The target is a DUF1876 domain-containing protein from Streptosporangiales.

Target sequence: MARDPYTYVTVSIRPAEPSRVWVSFCTPELDARAGVLESGRPFLDISSTAAGVTISTTGAGPVTAADLETARQIFNAAARYLADCERLHTTQATDGDPATSSSAPGGEAAA

Starting binder, a 63-residue minibinder: DIDQEYTITFLFRGKYIYVTIYDENGTVIFKKTYRRIIDRPVELIVTDEKIEIRINGEVIIID

The two are predicted to dock like this:
């Protein structure tokens, strides 16, 4: 392996404006899980050995239409990421097999 | 008091945490490497008066 895995967190703290946080996971040891807190609130967790992100959308109150909309956006983004990864993985496997690389289709991922 | 933008980067790689703090002009005003300790979180606390980082028992304060 030529590169070590990493996770980094960047925080920008601005006077009178909300802080901004970015988390970048670059690790094969990334775990994703969903659950329900003791309060009954659903959550999504994405964690490495270095950092974890928990998402409960609008928070501790009742689940609202806004929570559903955001949850759908998260799902759609994850589905797109999976599709892109599958498309590229198929292309890389075809490129690793030179006999078939000229016949490789435009490799669009199935959704 | 916090009167400008600060950017703090925590890079977790291998056995280490690399902490860098930049001022609003992108100038590095703090840089230190810490050893990762399992089950010991890095904490960032922001108030109107200060930025506080707690890491491995050390406390870093800005303003």
């Amino acid at each position: 392996m030529a590169r070590d895995p990493y996770t980094y967190v960047t925080v920008s703290i601005r006077p009178a404006e909300p802080s901004r946080v970015w988390v970048s996971f670059c690790t094969p040891e990334l775990d994703a899980r969903a659950g329900v807190l003791e309060s009954g609130r659903p959550f999504l967790d994405i964690s490495s050995t270095a950092a974890g992100v928990t998402i409960s959308t609008t928070g501790a109150g009742p689940v609202t239409a806004a929570d559903l909309e955001t949850a759908r956006q998260i799902f759609n983004a994850a589905a797109r990421y999976l599709a892109d990864c599958e498309r590229l993985h198929t292309t890389q496997a075809t490129d690793g097999d030179p006999a078939t690389s000229s016949s490789a289709p435009g490799g669009e991922a199935a959704a | 008091d916090i009167d400008q933008e600060y950017t703090i980067t925590f890079l977790f790689r291998g056995k280490y945490i690399y902490v860098t703090i930049y001022d609003e002009n992108g100038t590095v005003i703090f840089k230190k490497t810490y050893r990762r300790i399992i089950d010991r979180p890095v904490e960032l606390i922001v108030t109107d008066e200060k930025i506080e980082i707690r890491i491995n028992g050390e406390v870093i304060i800005i303003d």

Nothing here has been assayed, and all structures and effects on binding are a model's predictions.

It seems that E5A and T27N, placed in the starting design, favor predicted binding. Binder loop residue 5 rests against target R14 as either glutamate or alanine, so that contact does not need the negative charge. Binder loop residue 27 has no steady target contact in either form. The contacts leave the gain unexplained. Both swaps are kept, and this variant becomes the reference, the best design so far.

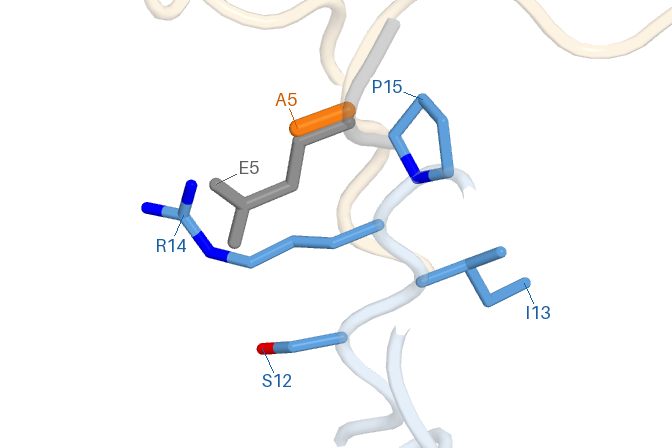
E5A near target S12, I13, R14 and P15, with the old side chain gray, the new one orange and the target's residues blue. Each close-up shows one of several predicted models, with close polar atoms joined by dashes; a bond that most other predictions lack is treated as absent in the text.

Scoring I8T with V46I suggests much poorer binding. In the reference, I8 on the binder's first strand makes a backbone hydrogen bond with target V11, and V46 on its fourth strand packs against target I13. The variant cannot be placed reliably on the target. A hydroxyl at 8 or extra bulk at 46 could disturb this nonpolar region. Neither swap is kept.

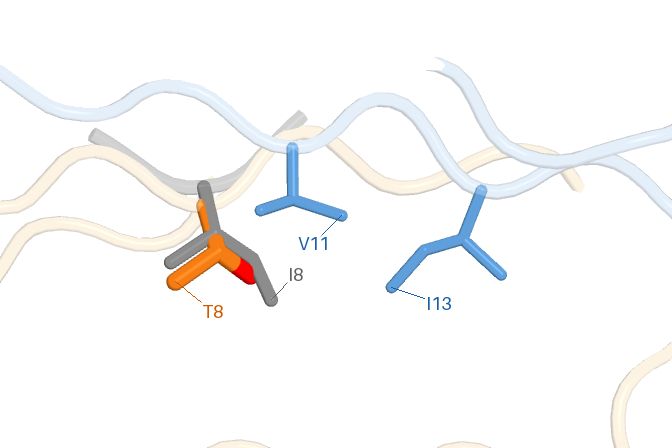
I8T with target V11 and I13.

The predicted interface for F12E is likely worse than that of the reference. Binder F12, on the first strand, hydrogen bonds through its backbone to target T7 and packs against target T7 and A50. With glutamate, the model finds no dependable arrangement of the complex. A carboxylate is probably a poor substitute for a ring covering these small, uncharged residues. F12 stays.

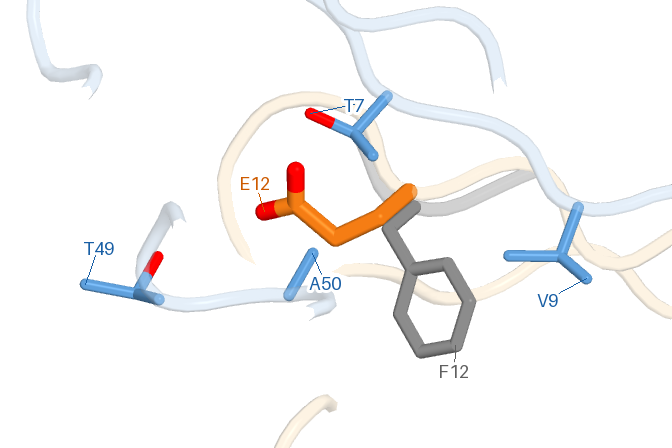
F12E with target T7, V9, T49 and A50.

Together, I2L, F10R, V46T and I51D appear strongly unfavorable to predicted binding. Binder loop residue I2 only grazes target P15, but first-strand F10 pairs with and packs against target V9, while V46 and fifth-strand I51 both meet target I13. The variant has no trustworthy bound structure. Making three hydrophobic contacts polar or charged is a plausible cause, though their shares cannot be separated. The reference stands.

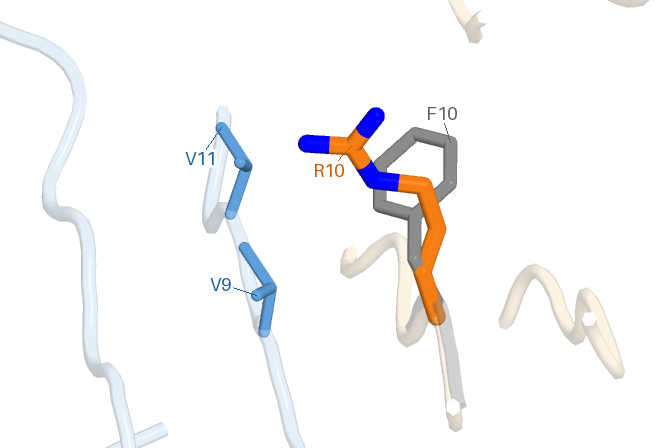
F10R with target V9 and V11.

Scoring A5N with F12L suggests poorer binding. In the reference, binder A5 touches target R14 and F12 covers target T7 and A50. After the swaps, the binder's placement is uncertain. Leucine is hydrophobic but lacks the ring's broad face, which may matter here, although the asparagine could also contribute. Both swaps are dropped.

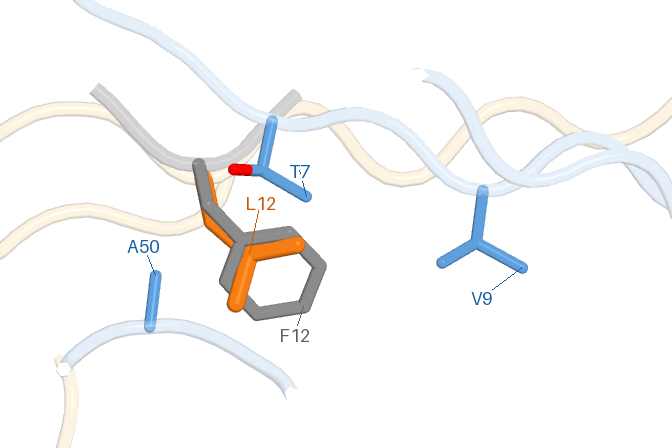
F12L with target T7, V9 and A50.

For T7I, the computed interface is likely better than the reference's. Position 7, on the binder's first strand, only brushes target T10, V11 and S12 before and after, but neighboring binder I8 gains packing against target I13. Isoleucine keeps threonine's strand-friendly branching while replacing its hydroxyl with hydrocarbon, and may help seat the strand. This variant becomes the reference.

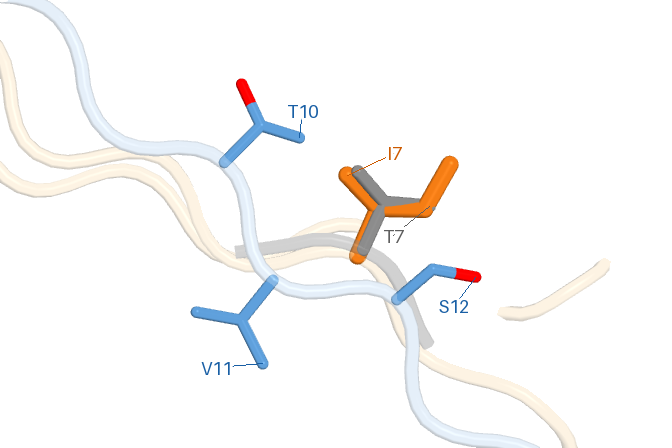
T7I with target T10, V11 and S12.

It seems that I7T, F10L, R40A and L44I, placed in the reference, weaken predicted binding. Binder residue 10 keeps its backbone bond and packing with target V9, fourth-strand residue 44 still meets target V11, and loop residue 40 has no steady contact. Position 7 still skims the target. Undoing the helpful T7I may account for some of the loss, and so may a subtler fit at 10 or 44. None is kept.

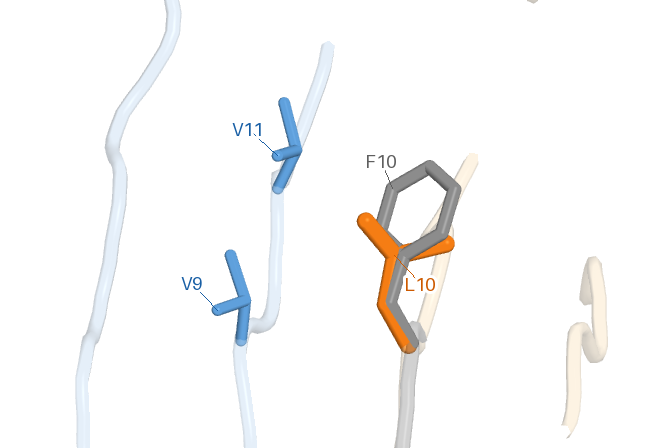
F10L with target V9 and V11.

Scoring R36F with I45E suggests better binding. Binder loop residue R36 makes hydrogen bonds to target T49, including its backbone, and packs against target A50. Phenylalanine gives up those bonds and packs against both residues. Position 45, on the binder's fourth strand, has no steady contact either way. A ring may suit the methyl groups of this target loop, but the swaps are not tested apart. Both enter the reference.

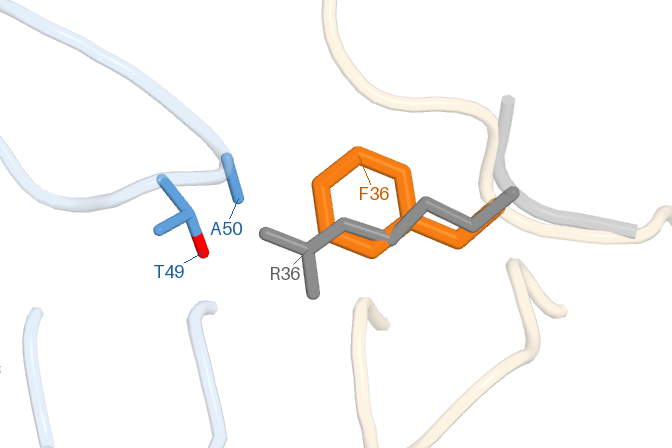
R36F with target T49 and A50.

The predicted interface for I8L with F12Y is likely about equal to that of the reference. Binder L8 retains the backbone bond to target V11 and the packing on target I13, and binder Y12 reproduces the contacts with target T7 and A50. Keeping a hydrophobic chain at 8 and a ring at 12 seems sufficient in this pairing. The reference is unchanged.

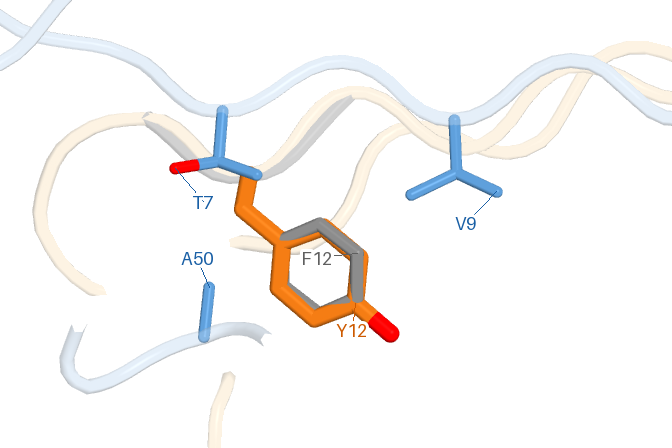
F12Y with target T7, V9 and A50.

Y6Q and T9F together look strongly unfavorable to predicted binding. Both lie on the binder's first strand. Residue 6 keeps its backbone bond to target I13 and residue 9 still packs against target Y8, but binder L11 loses its own contact with target Y8. The bulky phenylalanine may displace it, and losing the ring at 6 could add to the cost. Neither is kept.

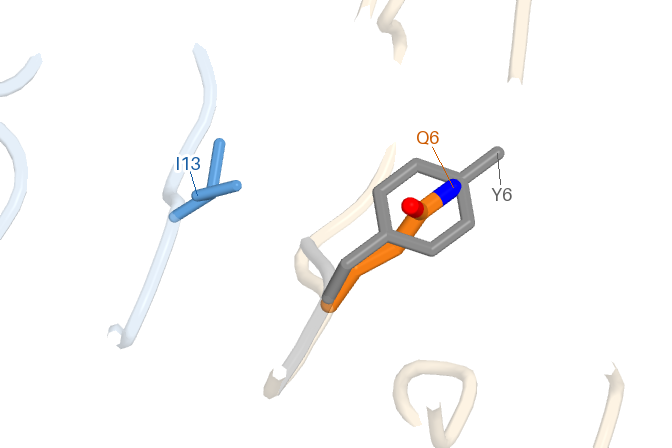
Y6Q with target I13.

Scoring I8V suggests essentially unchanged binding. The binder's backbone bond to target V11 remains, while the shorter valine no longer packs against target I13. That contact therefore looks dispensable, and is unlikely to be the whole explanation for the gain from T7I. The reference keeps I8.

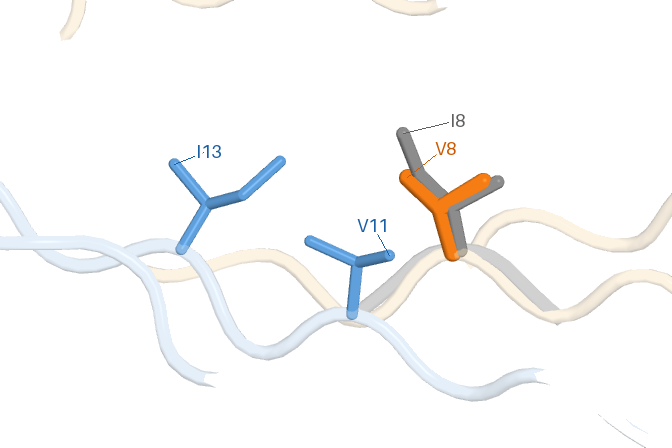
I8V with target V11 and I13.

With T20R, the computed interface is likely on a par with the reference's. Position 20 lies on the binder's second strand and makes no steady target contact as threonine or arginine, so the added charge apparently has nothing on the target to act on. The swap is not adopted.

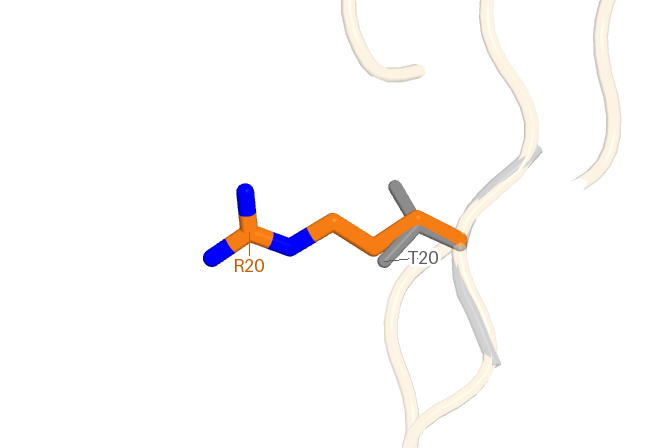
T20R, with no target residue close enough to be drawn.

It seems that D1S, I8V, T20R and V59T, placed in the reference, favor predicted binding. Binder V8 again holds the backbone bond to target V11 without packing on target I13. The binder's N-terminal residue, position 20 and sixth-strand position 59 have no steady contacts before or after. Since I8V and T20R are each neutral alone, the gain may come from the other two swaps or from the combination, but the contacts do not explain it. All four enter the reference.

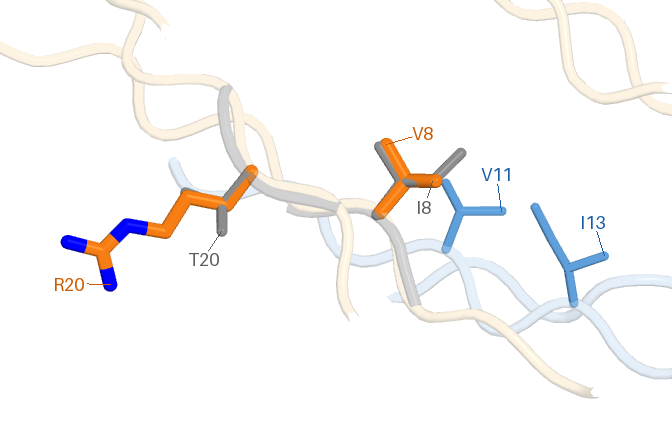
I8V and T20R, with target V11 and I13.

Scoring Y6D suggests much poorer binding. Binder residue 6 keeps its backbone bond to target I13, and the aspartate even adds packing and a salt bridge with target R14. An extra ion pair is thus no guarantee of improvement. Aspartate is a poor strand former, and the lost ring may have supported the binder's structure here. Y6 stays.

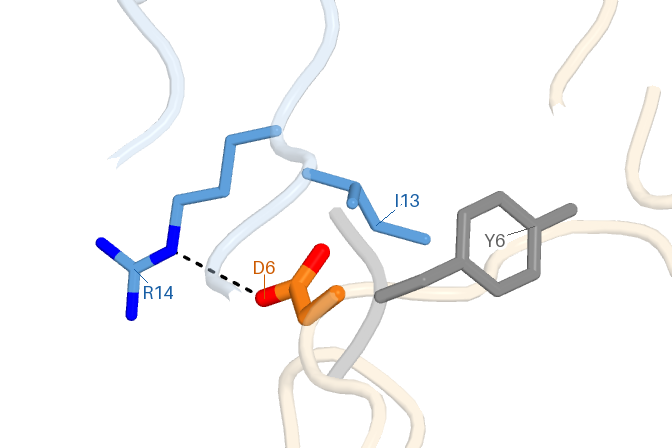
Y6D with target I13 and R14.

The predicted interface for L11M with I51V is likely worse than that of the reference. Binder L11, on the first strand, packs against target Y6 and Y8, whereas methionine holds only target Y8. Binder V51 still touches target I13, with one carbon fewer. Branched leucine may span the two tyrosines better, though the smaller residue at 51 could share the blame. Both are dropped.

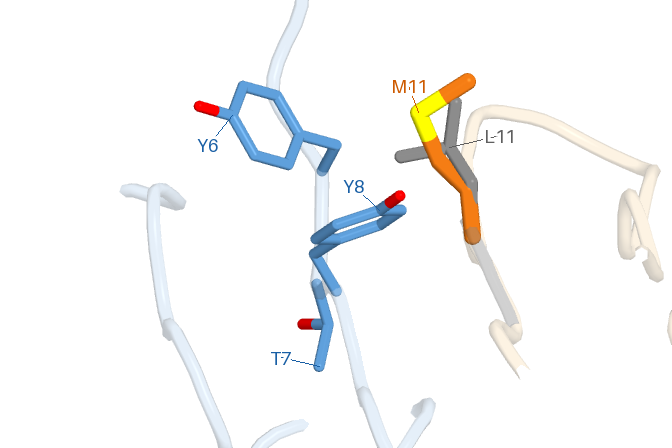
L11M with target Y6, T7 and Y8.

V8T, placed in the reference, appears unfavorable to predicted binding. The binder's backbone bond to target V11 survives, so the contacts show no cause. Threonine is nearly valine's shape, with a hydroxyl replacing a methyl, which points to polarity as the problem. That fits the tolerance of isoleucine, leucine and valine, and the earlier loss in a variant carrying I8T. V8 stays.

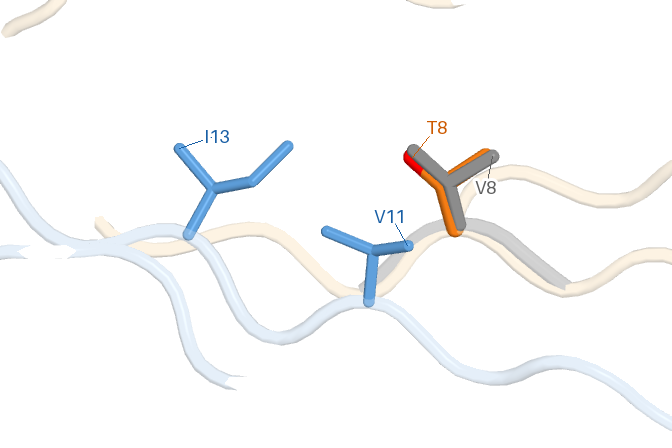
V8T with target V11 and I13.

Scoring Y6M suggests poorer binding. Binder residue 6 again keeps its backbone bond to target I13, leaving the loss unexplained by contacts. Variants with glutamine, aspartate and now methionine here all fall behind, so tyrosine seems to supply something that even a flexible hydrophobic chain does not, perhaps support for the strand. The swap is dropped.

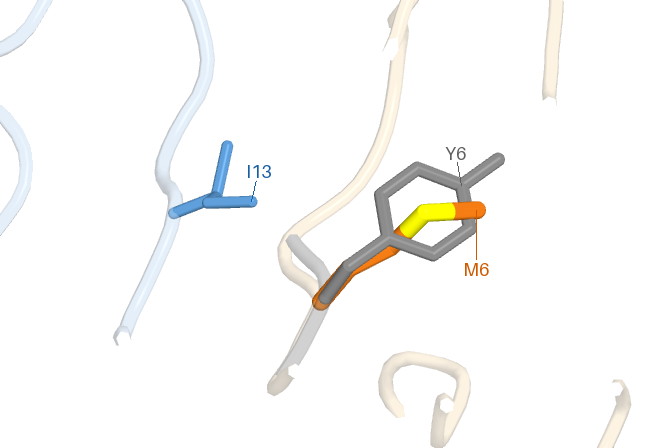
Y6M with target I13.

For F10M with F12Y, the computed interface is likely worse than the reference's. Binder M10 preserves the backbone bond and packing with target V9, and binder Y12 preserves those with target T7 and the packing on target A50. Because Y12 was tolerated alongside I8L, suspicion falls on methionine, which may fill the space less well than a rigid ring, though it is not tested alone. The reference stands.

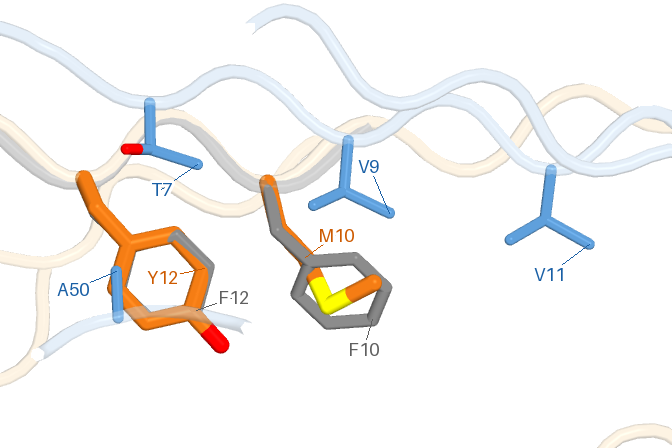
F10M and F12Y with target T7, V9, V11 and A50.

It seems that V8L, F12I, R13K and V46A together weaken predicted binding. Binder L8 regains packing on target I13, and binder I12 still meets target T7 and A50. First-strand K13 lies against target D4 and Y6 as arginine did, and binder A46 still touches target I13. With no partner lost, smaller surfaces at 12 and 46 are a possible cause, but no swap can be singled out. None is kept.

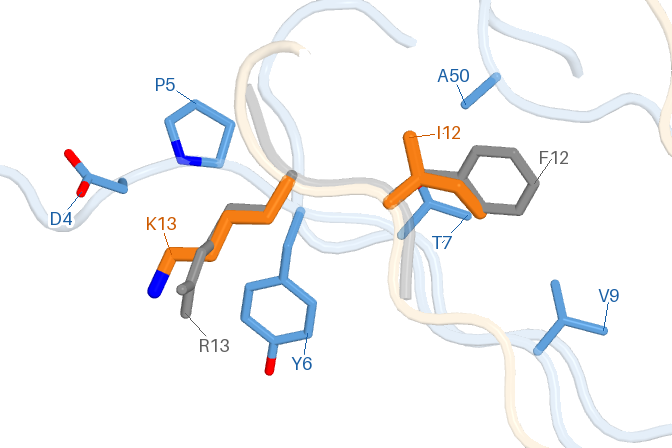
F12I and R13K with target D4, P5, Y6, T7, V9 and A50.

The best design overall is the last reference, carrying D1S, E5A, T7I, I8V, T20R, T27N, R36F, I45E and V59T. It is predicted to bind far better than the start, and its interface is modelled with confidence.

Final binder: SIDQAYIVTFLFRGKYIYVRIYDENGNVIFKKTYRFIIDRPVELEVTDEKIEIRINGETIIID

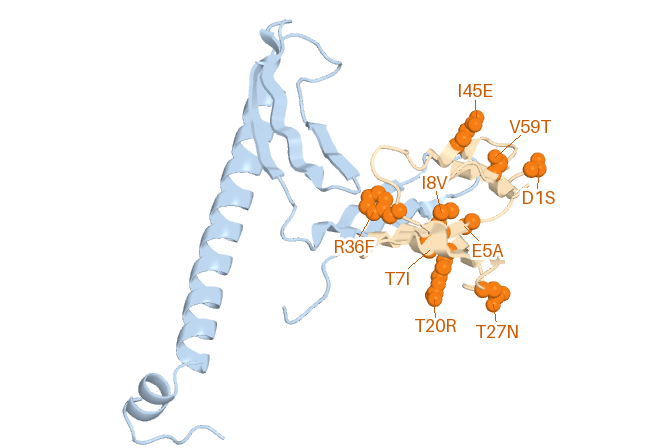
The final complex, with the target pale blue, the binder pale orange and side chains that differ from the start as orange spheres.

The predictions favor a binder that pairs a strand with the target's, using backbone hydrogen bonds from binder positions 6, 8, 10 and 12 to target I13, V11, V9 and T7. Along that binder strand they favor tyrosine at 6, isoleucine over threonine at 7, and an aliphatic residue at 8. With less certainty, they favor phenylalanine at 10 and an aromatic ring at 12. In the best design, binder T9 and L11 meet target Y8, and binder L11 and R13 meet target Y6, with R13 also reaching target D4.

Around this strand, the favored design supplies hydrophobic cover: binder L44 against target V11, binder V46 and I51 against target I13, binder F36 against target T49 and A50, and binder I38 against target T49. Evidence on these side chains comes only from combined swaps or from the modelled structure. The predictions argue against a hydroxyl at binder position 8, a negative charge at 12, and giving up the tyrosine at 6, even for a salt bridge. More tentatively, they discourage a bulky residue at 9 and polar or smaller residues at 10, 46 and 51.